Interviewer: What is the target, and where is the site?

Designer: It is a DUF2141 domain-containing protein from a Saprospiraceae bacterium. The site spans several strands and neighbouring loops. All structures and outcomes here are computed predictions, untested by experiment.

Interviewer: The target sequence is: MKHLLTTIAIFISLVSFAQTNSLTVTVTNFKNNQGKVMVGIYNGANTFMKKTIYSKVGDIKANTAKVVFENIPDGEFAISLYHDENNNGKLDTGWFGIPKEGYGCSNDAKGNMGPPKYEDAKFQLTDNKSMVIKLN

The starting nanobody, numbered sequentially along its chain, is: QVQLQESGGGLVQAGGSLRLSCAASGTPDENLLDGWYRQAPGKQREWVAGIYTDGSADYADFVKGRFTISRDNAKNTVFLQMNSLKPEDTAVYYCNRAYPFQIGRPGPWGKGTQVTVSS

Structure prediction before any mutation:
């Protein structure tokens, strides 16, 4: 009786302690407070900037935005974000696909004559994390 | 290919109301931003209102308090309730679907619906 109940309690406790993390992203260097910031979290090179695993739209105040993601499991991720200044839901680009709007990635990842690579933007999330991403 | 079809335009007297609809074909994607735009003769197309999948909405200053954007996710349809209409609201109204987190994916436009507000 006692050993069976103890075994069940231990099993329930193990399930109850699956770790999740919060990820706080502070975005800086907005040129104005118009529109929104589009913050995407990606978990692989094949999906980077094509299919998020998590996403949020952030409000801009005093040329800064703060976006908090809760309940994120341990893992490898990359962040790509942009200032949607004109409310069209797009990263507007100009000549040769160069972004016209503010853009940023985790690890300050930048592309060379193309978009940034997941391998340069990736980071490990194993605990609660705060990061600052400065728009270019 | 997602297709958008606007309806609900027409002729209305100043002070009146109209409700525009934008029906989208196919299965909805995640993380959408649907918007209403308008273009009056001789003017550039301008943003009117937008709504995200979660129902959060934004408005251009010139329509705040008069227009309400809404979404029925089950019907894959976006609405624009237009109250207290003015002659300056006369335009072709277009809906657009954007994919904010699928970088480079083009979003479709509707063909537009005419709204005419008489004095």

In the binder's CDR3, Y99 grazes target G89, while P100 rests against target M38 and G89 and makes a backbone hydrogen bond to Y82. How would Y99T with P100T change engagement?

Designer: It greatly weakens predicted engagement, leaving no reliable pose. Proline's rigid ring may shape the loop, but the two changes cannot be separated.

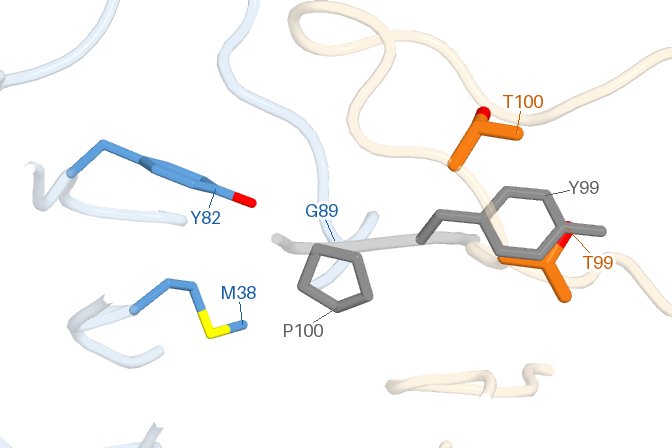
Y99T and P100T overlaid on the earlier pose, with old side chains gray, new ones orange, and target M38, Y82 and G89 blue. Here and below, any dashes link polar atoms that lie close in one sampled model; the description keeps to bonds found in a majority of the models.

Interviewer: Binder L33 skims target D84, N87, N88 and G89, and binder A98 sits against G89. How should L33N with A98S rank against the incumbent, our best design so far?

Designer: Far below it, with no convincing predicted pose. Both side chains become polar, which may make them costlier to bury.

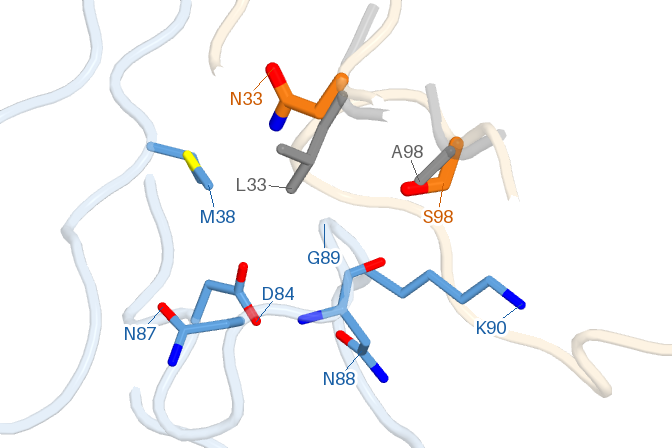
L33N and A98S overlaid on the earlier pose, near target D84, N87, N88 and G89.

Interviewer: Back at the pair facing target M38, Y82 and G89, would Y99T with P100I hurt binding?

Designer: Yes, it's predicted to hurt badly, and placement is uncertain. Hydrophobicity alone may not replace proline, though Y99T could also be responsible.

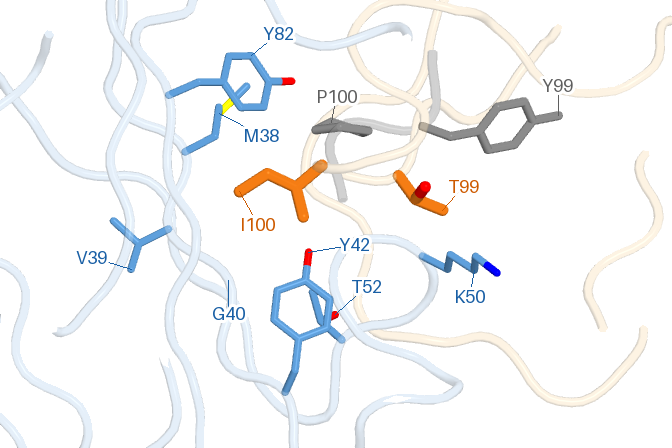
Y99T and P100I near target M38, Y42 and Y82.

Interviewer: How would L33Y alone, replacing the leucine that skims the target's N87 loop, change engagement?

Designer: Predicted engagement is about the same, so the incumbent stays. Tyrosine lies against target N88 and G89, but that closer contact brings no evident gain here.

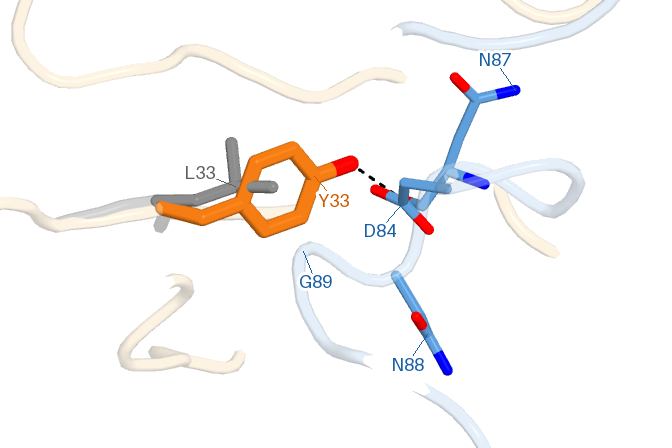
L33Y beside target D84, N87, N88 and G89.

Interviewer: Binder Y52, in CDR2, touches target M38 and V57. Binder F101 nestles among target M38, V39, G40, T52, S55 and V57, with a backbone hydrogen bond to Y42. Where does Y52R with F101Y rank?

Designer: Far below the incumbent, without a dependable modelled pose. A charge and an extra hydroxyl may suit this largely nonpolar patch poorly.

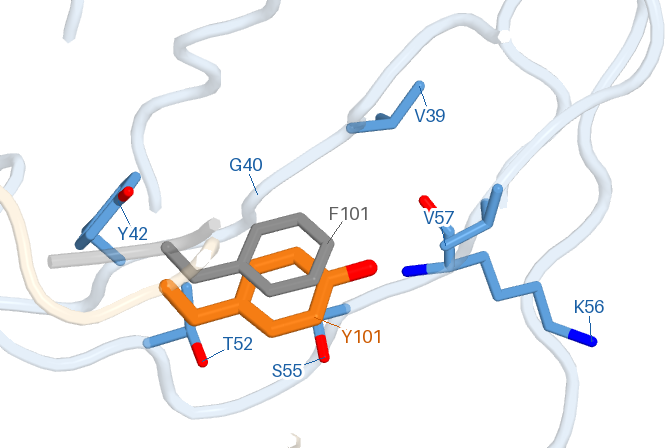
F101Y overlaid on the earlier pose, among target V39, G40, Y42 and S55.

Interviewer: At those same aromatics over target M38 and V57, would Y52W with F101D hurt?

Designer: Yes, severely, according to the prediction, and no clear pose emerges. Aspartate would put a charge where a ring was buried, a likely penalty, although tryptophan's bulk may contribute.

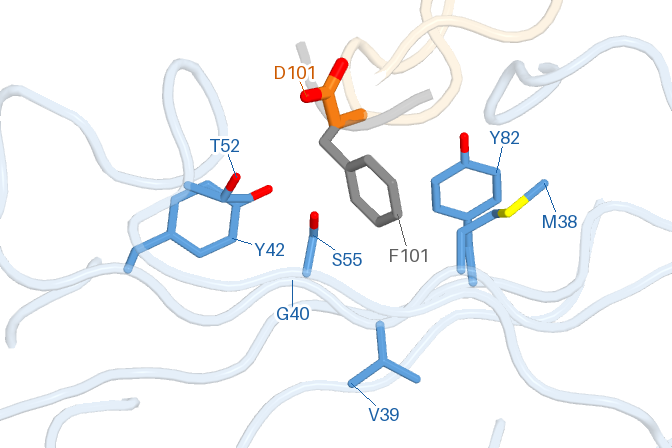
F101D overlaid on the earlier pose, among target M38, G40, Y42 and Y82.

Interviewer: Binder D58 forms a salt bridge with target K36, while binder P106 has no lasting contact. What would D58T with P106D do to engagement?

Designer: It sharply weakens modelled engagement. T58 meets target N87, and D106 pairs with target K90. Other contacts shift, and binder I103 loses its backbone hydrogen bond with target M49, as does binder N31 its bond to target S55. The new salt bridge may pull the binder out of position, but neither change is isolated.

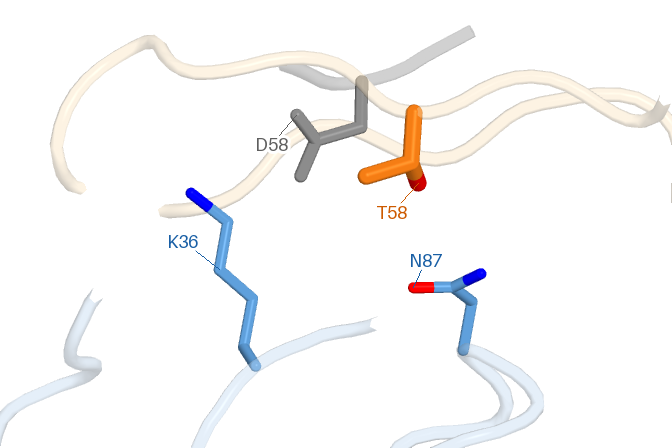
D58T with target K36 and N87.

Interviewer: How does F101W with G107Y rank? The binder's phenylalanine covers the patch around target M38, and its glycine makes no stable contact.

Designer: Far below the incumbent in predicted binding, with no trustworthy placement. Tryptophan may be too large, or losing glycine may strain CDR3.

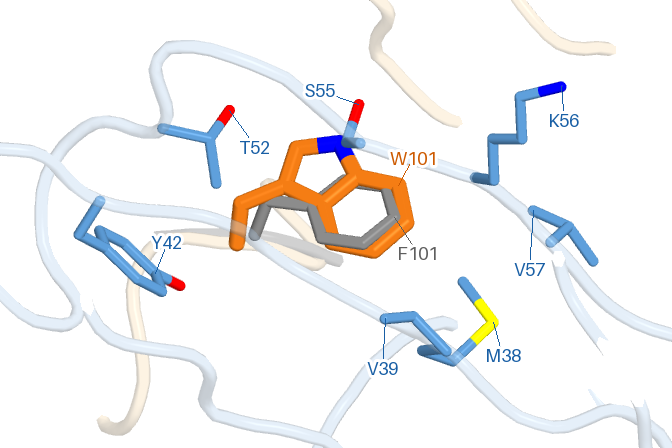
F101W among target M38, Y42, T52, S55 and V57.

Interviewer: Binder T53 has no regular partner, and D58 pairs with target K36. Would T53F with D58T hurt?

Designer: No, it's predicted to help, and this mutant becomes the incumbent. F53 lies across target S55, K56 and V57, while T58 only brushes K36 and N87. Binder L33 and Y52 gain packing against target N88 and K36, respectively. Added packing plausibly outweighs the lost salt bridge, though the credit belongs to the pair.

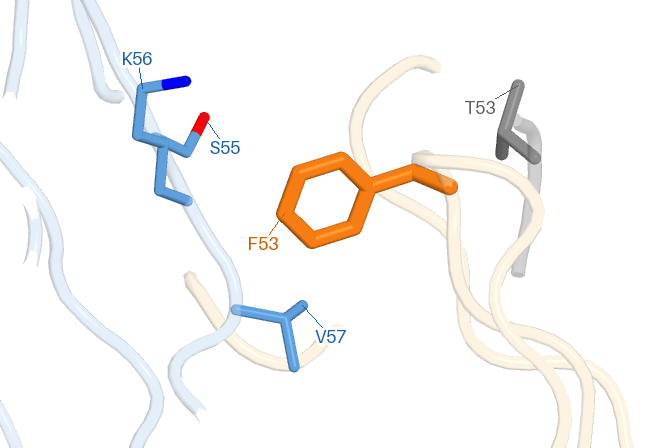
T53F beside target S55, K56 and V57.

Interviewer: How would P100R alone affect engagement, given that proline's contacts with target M38, Y82 and G89?

Designer: Predicted engagement drops steeply, and the pose is unresolved. This time the position is isolated, suggesting that a long, charged side chain cannot stand in for the compact ring.

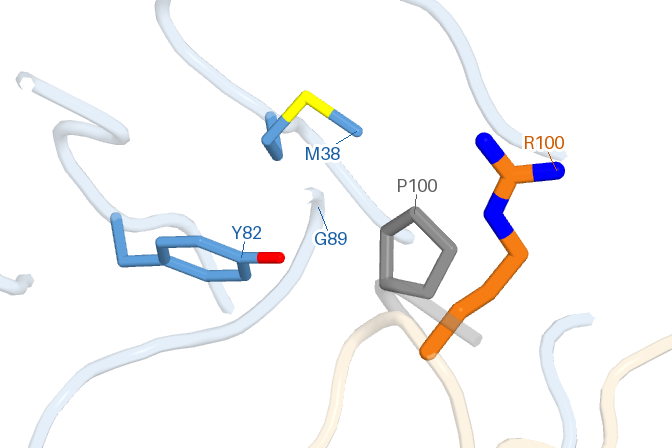
P100R with target M38, Y82 and G89.

Interviewer: Binder Y99 grazes target G89. Binder I103 touches target M49 and L91, bonding backbone to backbone with M49. Where does Y99R with I103P rank?

Designer: Far below the incumbent in the prediction. R99 still grazes G89, but P103 scarcely reaches M49 and the hydrogen bond disappears. Proline lacks an amide hydrogen and restricts the backbone, which could explain that loss.

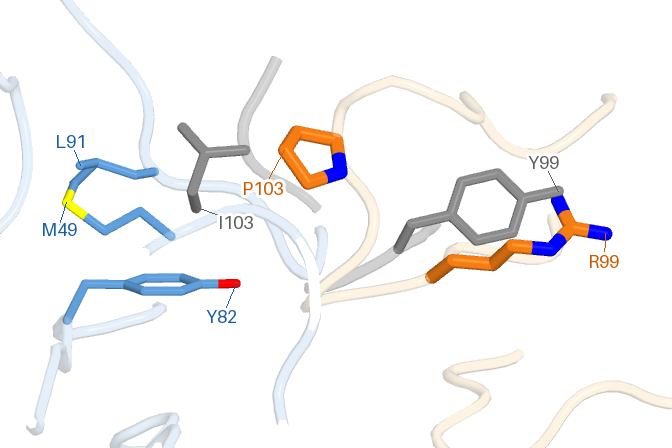
I103P and Y99R with target M49, Y82 and L91.

Interviewer: Binder L33 now rests against target N88. Would L33Y hurt in this setting?

Designer: No, it's expected to help, and it is carried forward. Y33 covers target N87, N88 and G89 and hydrogen-bonds to the N87 backbone. The binder's framework W47 also bonds to that backbone, its Y52 bonds to target D84, and its F53 reaches target M38. Since L33Y was neutral earlier, the CDR2 changes probably let tyrosine settle more favorably.

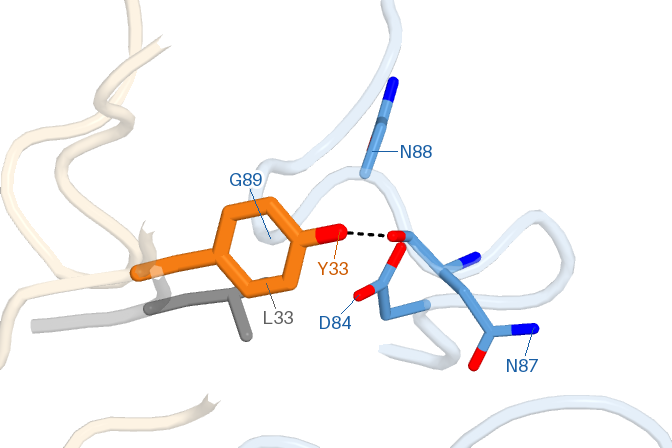
L33Y with target D84, N87, N88 and G89.

Interviewer: How would Y33S with P100G change engagement, replacing that tyrosine on the target's N87 loop and the proline against target M38?

Designer: It greatly weakens computed engagement. Both small residues make only glancing contacts, and hydrogen bonds vanish from binder W47 to target N87 and from binder F101 to target Y42. Lost packing and a looser CDR3 are plausible causes.

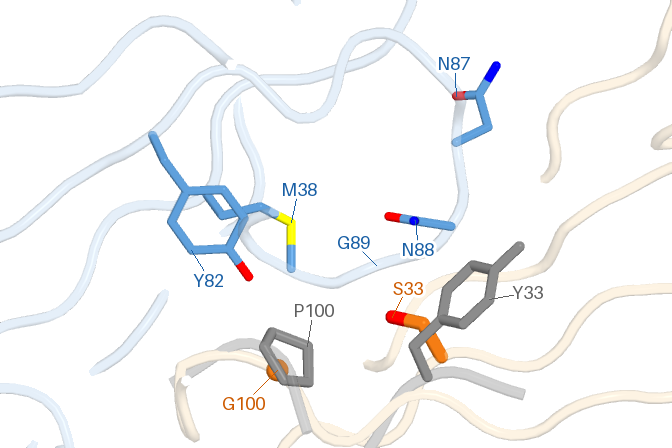
Y33S and P100G near target M38, Y82, N87 and G89.

Interviewer: Binder N31 hydrogen-bonds to target T52 and S55, and Y99 brushes target G89. How should N31T with Y99A rank?

Designer: Far below the incumbent, with no settled predicted pose. Threonine may not reach asparagine's partners, or Y99 may support the binder's own loop despite touching little of the target.

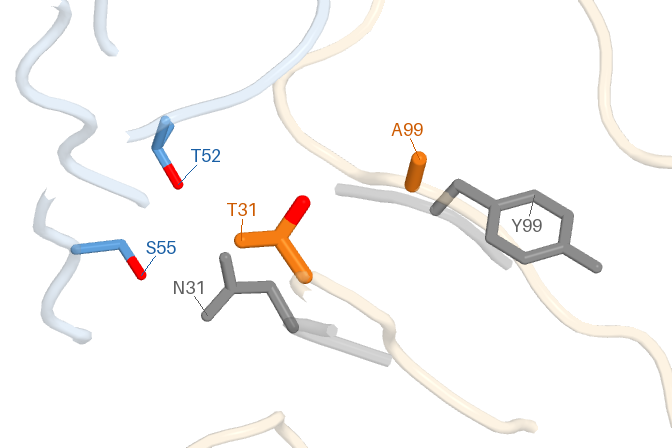
N31T and Y99A with target T52 and S55.

Interviewer: Binder F53 spans target M38, S55, K56 and V57, while P100 meets target M38, Y82 and G89. Would F53Y with P100G hurt?

Designer: Yes, a large loss is predicted, with no reliable pose. I suspect the glycine, since every mutant replacing P100 has fared badly, but the added hydroxyl isn't cleared.

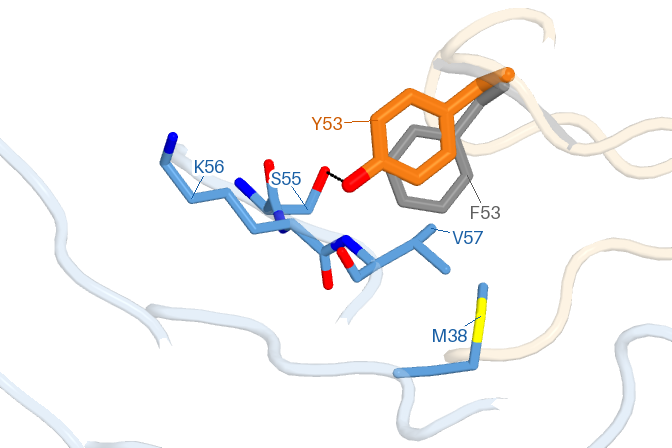
F53Y beside target M38, S55, K56 and V57.

Interviewer: F53 covers that same strand surface, and binder Q102 leans on target K50. How would F53P with Q102D change engagement?

Designer: It strengthens predicted engagement, giving a new incumbent. P53 touches just target V57, and D102 stays against K50. Aspartate may complement the lysine's charge, though no salt bridge appears, and proline may stiffen CDR2. The contacts alone don't explain the gain.

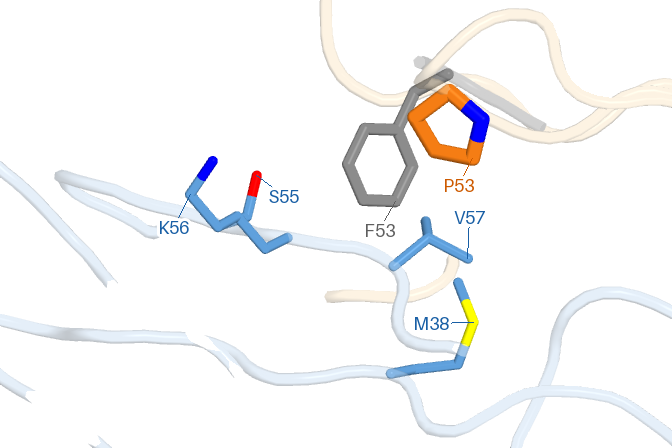
F53P beside target M38, S55, K56 and V57.

Interviewer: Binder L32 has no persistent target contact. Where does L32I rank?

Designer: About level in predicted binding, so the incumbent stays. Isoleucine finds no steady partner either, which probably explains why the swap matters little.

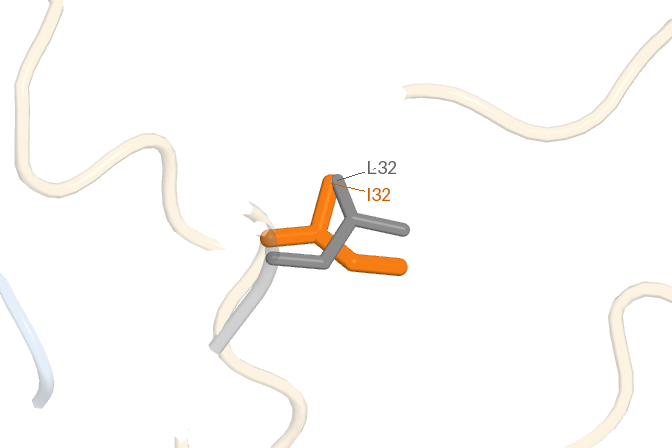
L32I, with no target residue near enough to draw.

Interviewer: Which design is best overall?

Designer: The one carrying L33Y, T53P, D58T and Q102D. It ranks far above the start, with a confidently predicted interface: QVQLQESGGGLVQAGGSLRLSCAASGTPDENLYDGWYRQAPGKQREWVAGIYPDGSATYADFVKGRFTISRDNAKNTVFLQMNSLKPEDTAVYYCNRAYPFDIGRPGPWGKGTQVTVSS

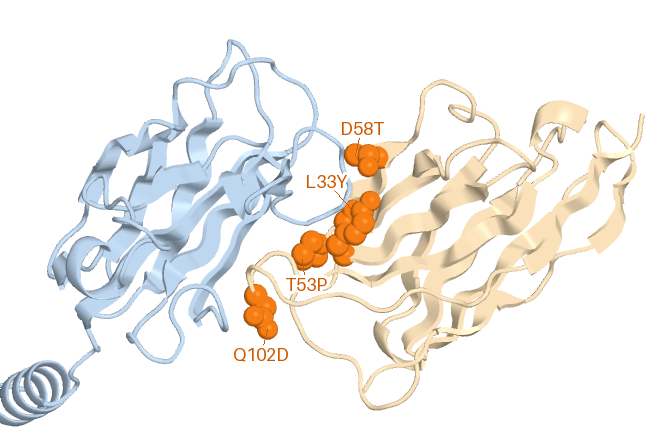
The final complex, with the target pale blue, the binder pale orange and side chains differing from the start as orange spheres.

Interviewer: So what does this target want from a binder?

Designer: The predictions favor a hydrophobic CDR3 core: compact P100 against target M38 and G89, the phenyl ring of F101 on the strands, and I103 with its backbone free to bond to target M49. Around it, they favor hydrogen-bonding side chains: N31 for target T52 and S55, and the aromatics Y33, W47 and Y52 for the region around target D84 and N87.

The best design also places P53 by target V57, T58 by target N87 and acidic D102 by target K50, though each arrived in a paired change. The predictions argue against replacing P100 and, with less certain attribution, against altering Y99 or F101, putting proline at binder position 103, or using a small polar residue at binder position 33.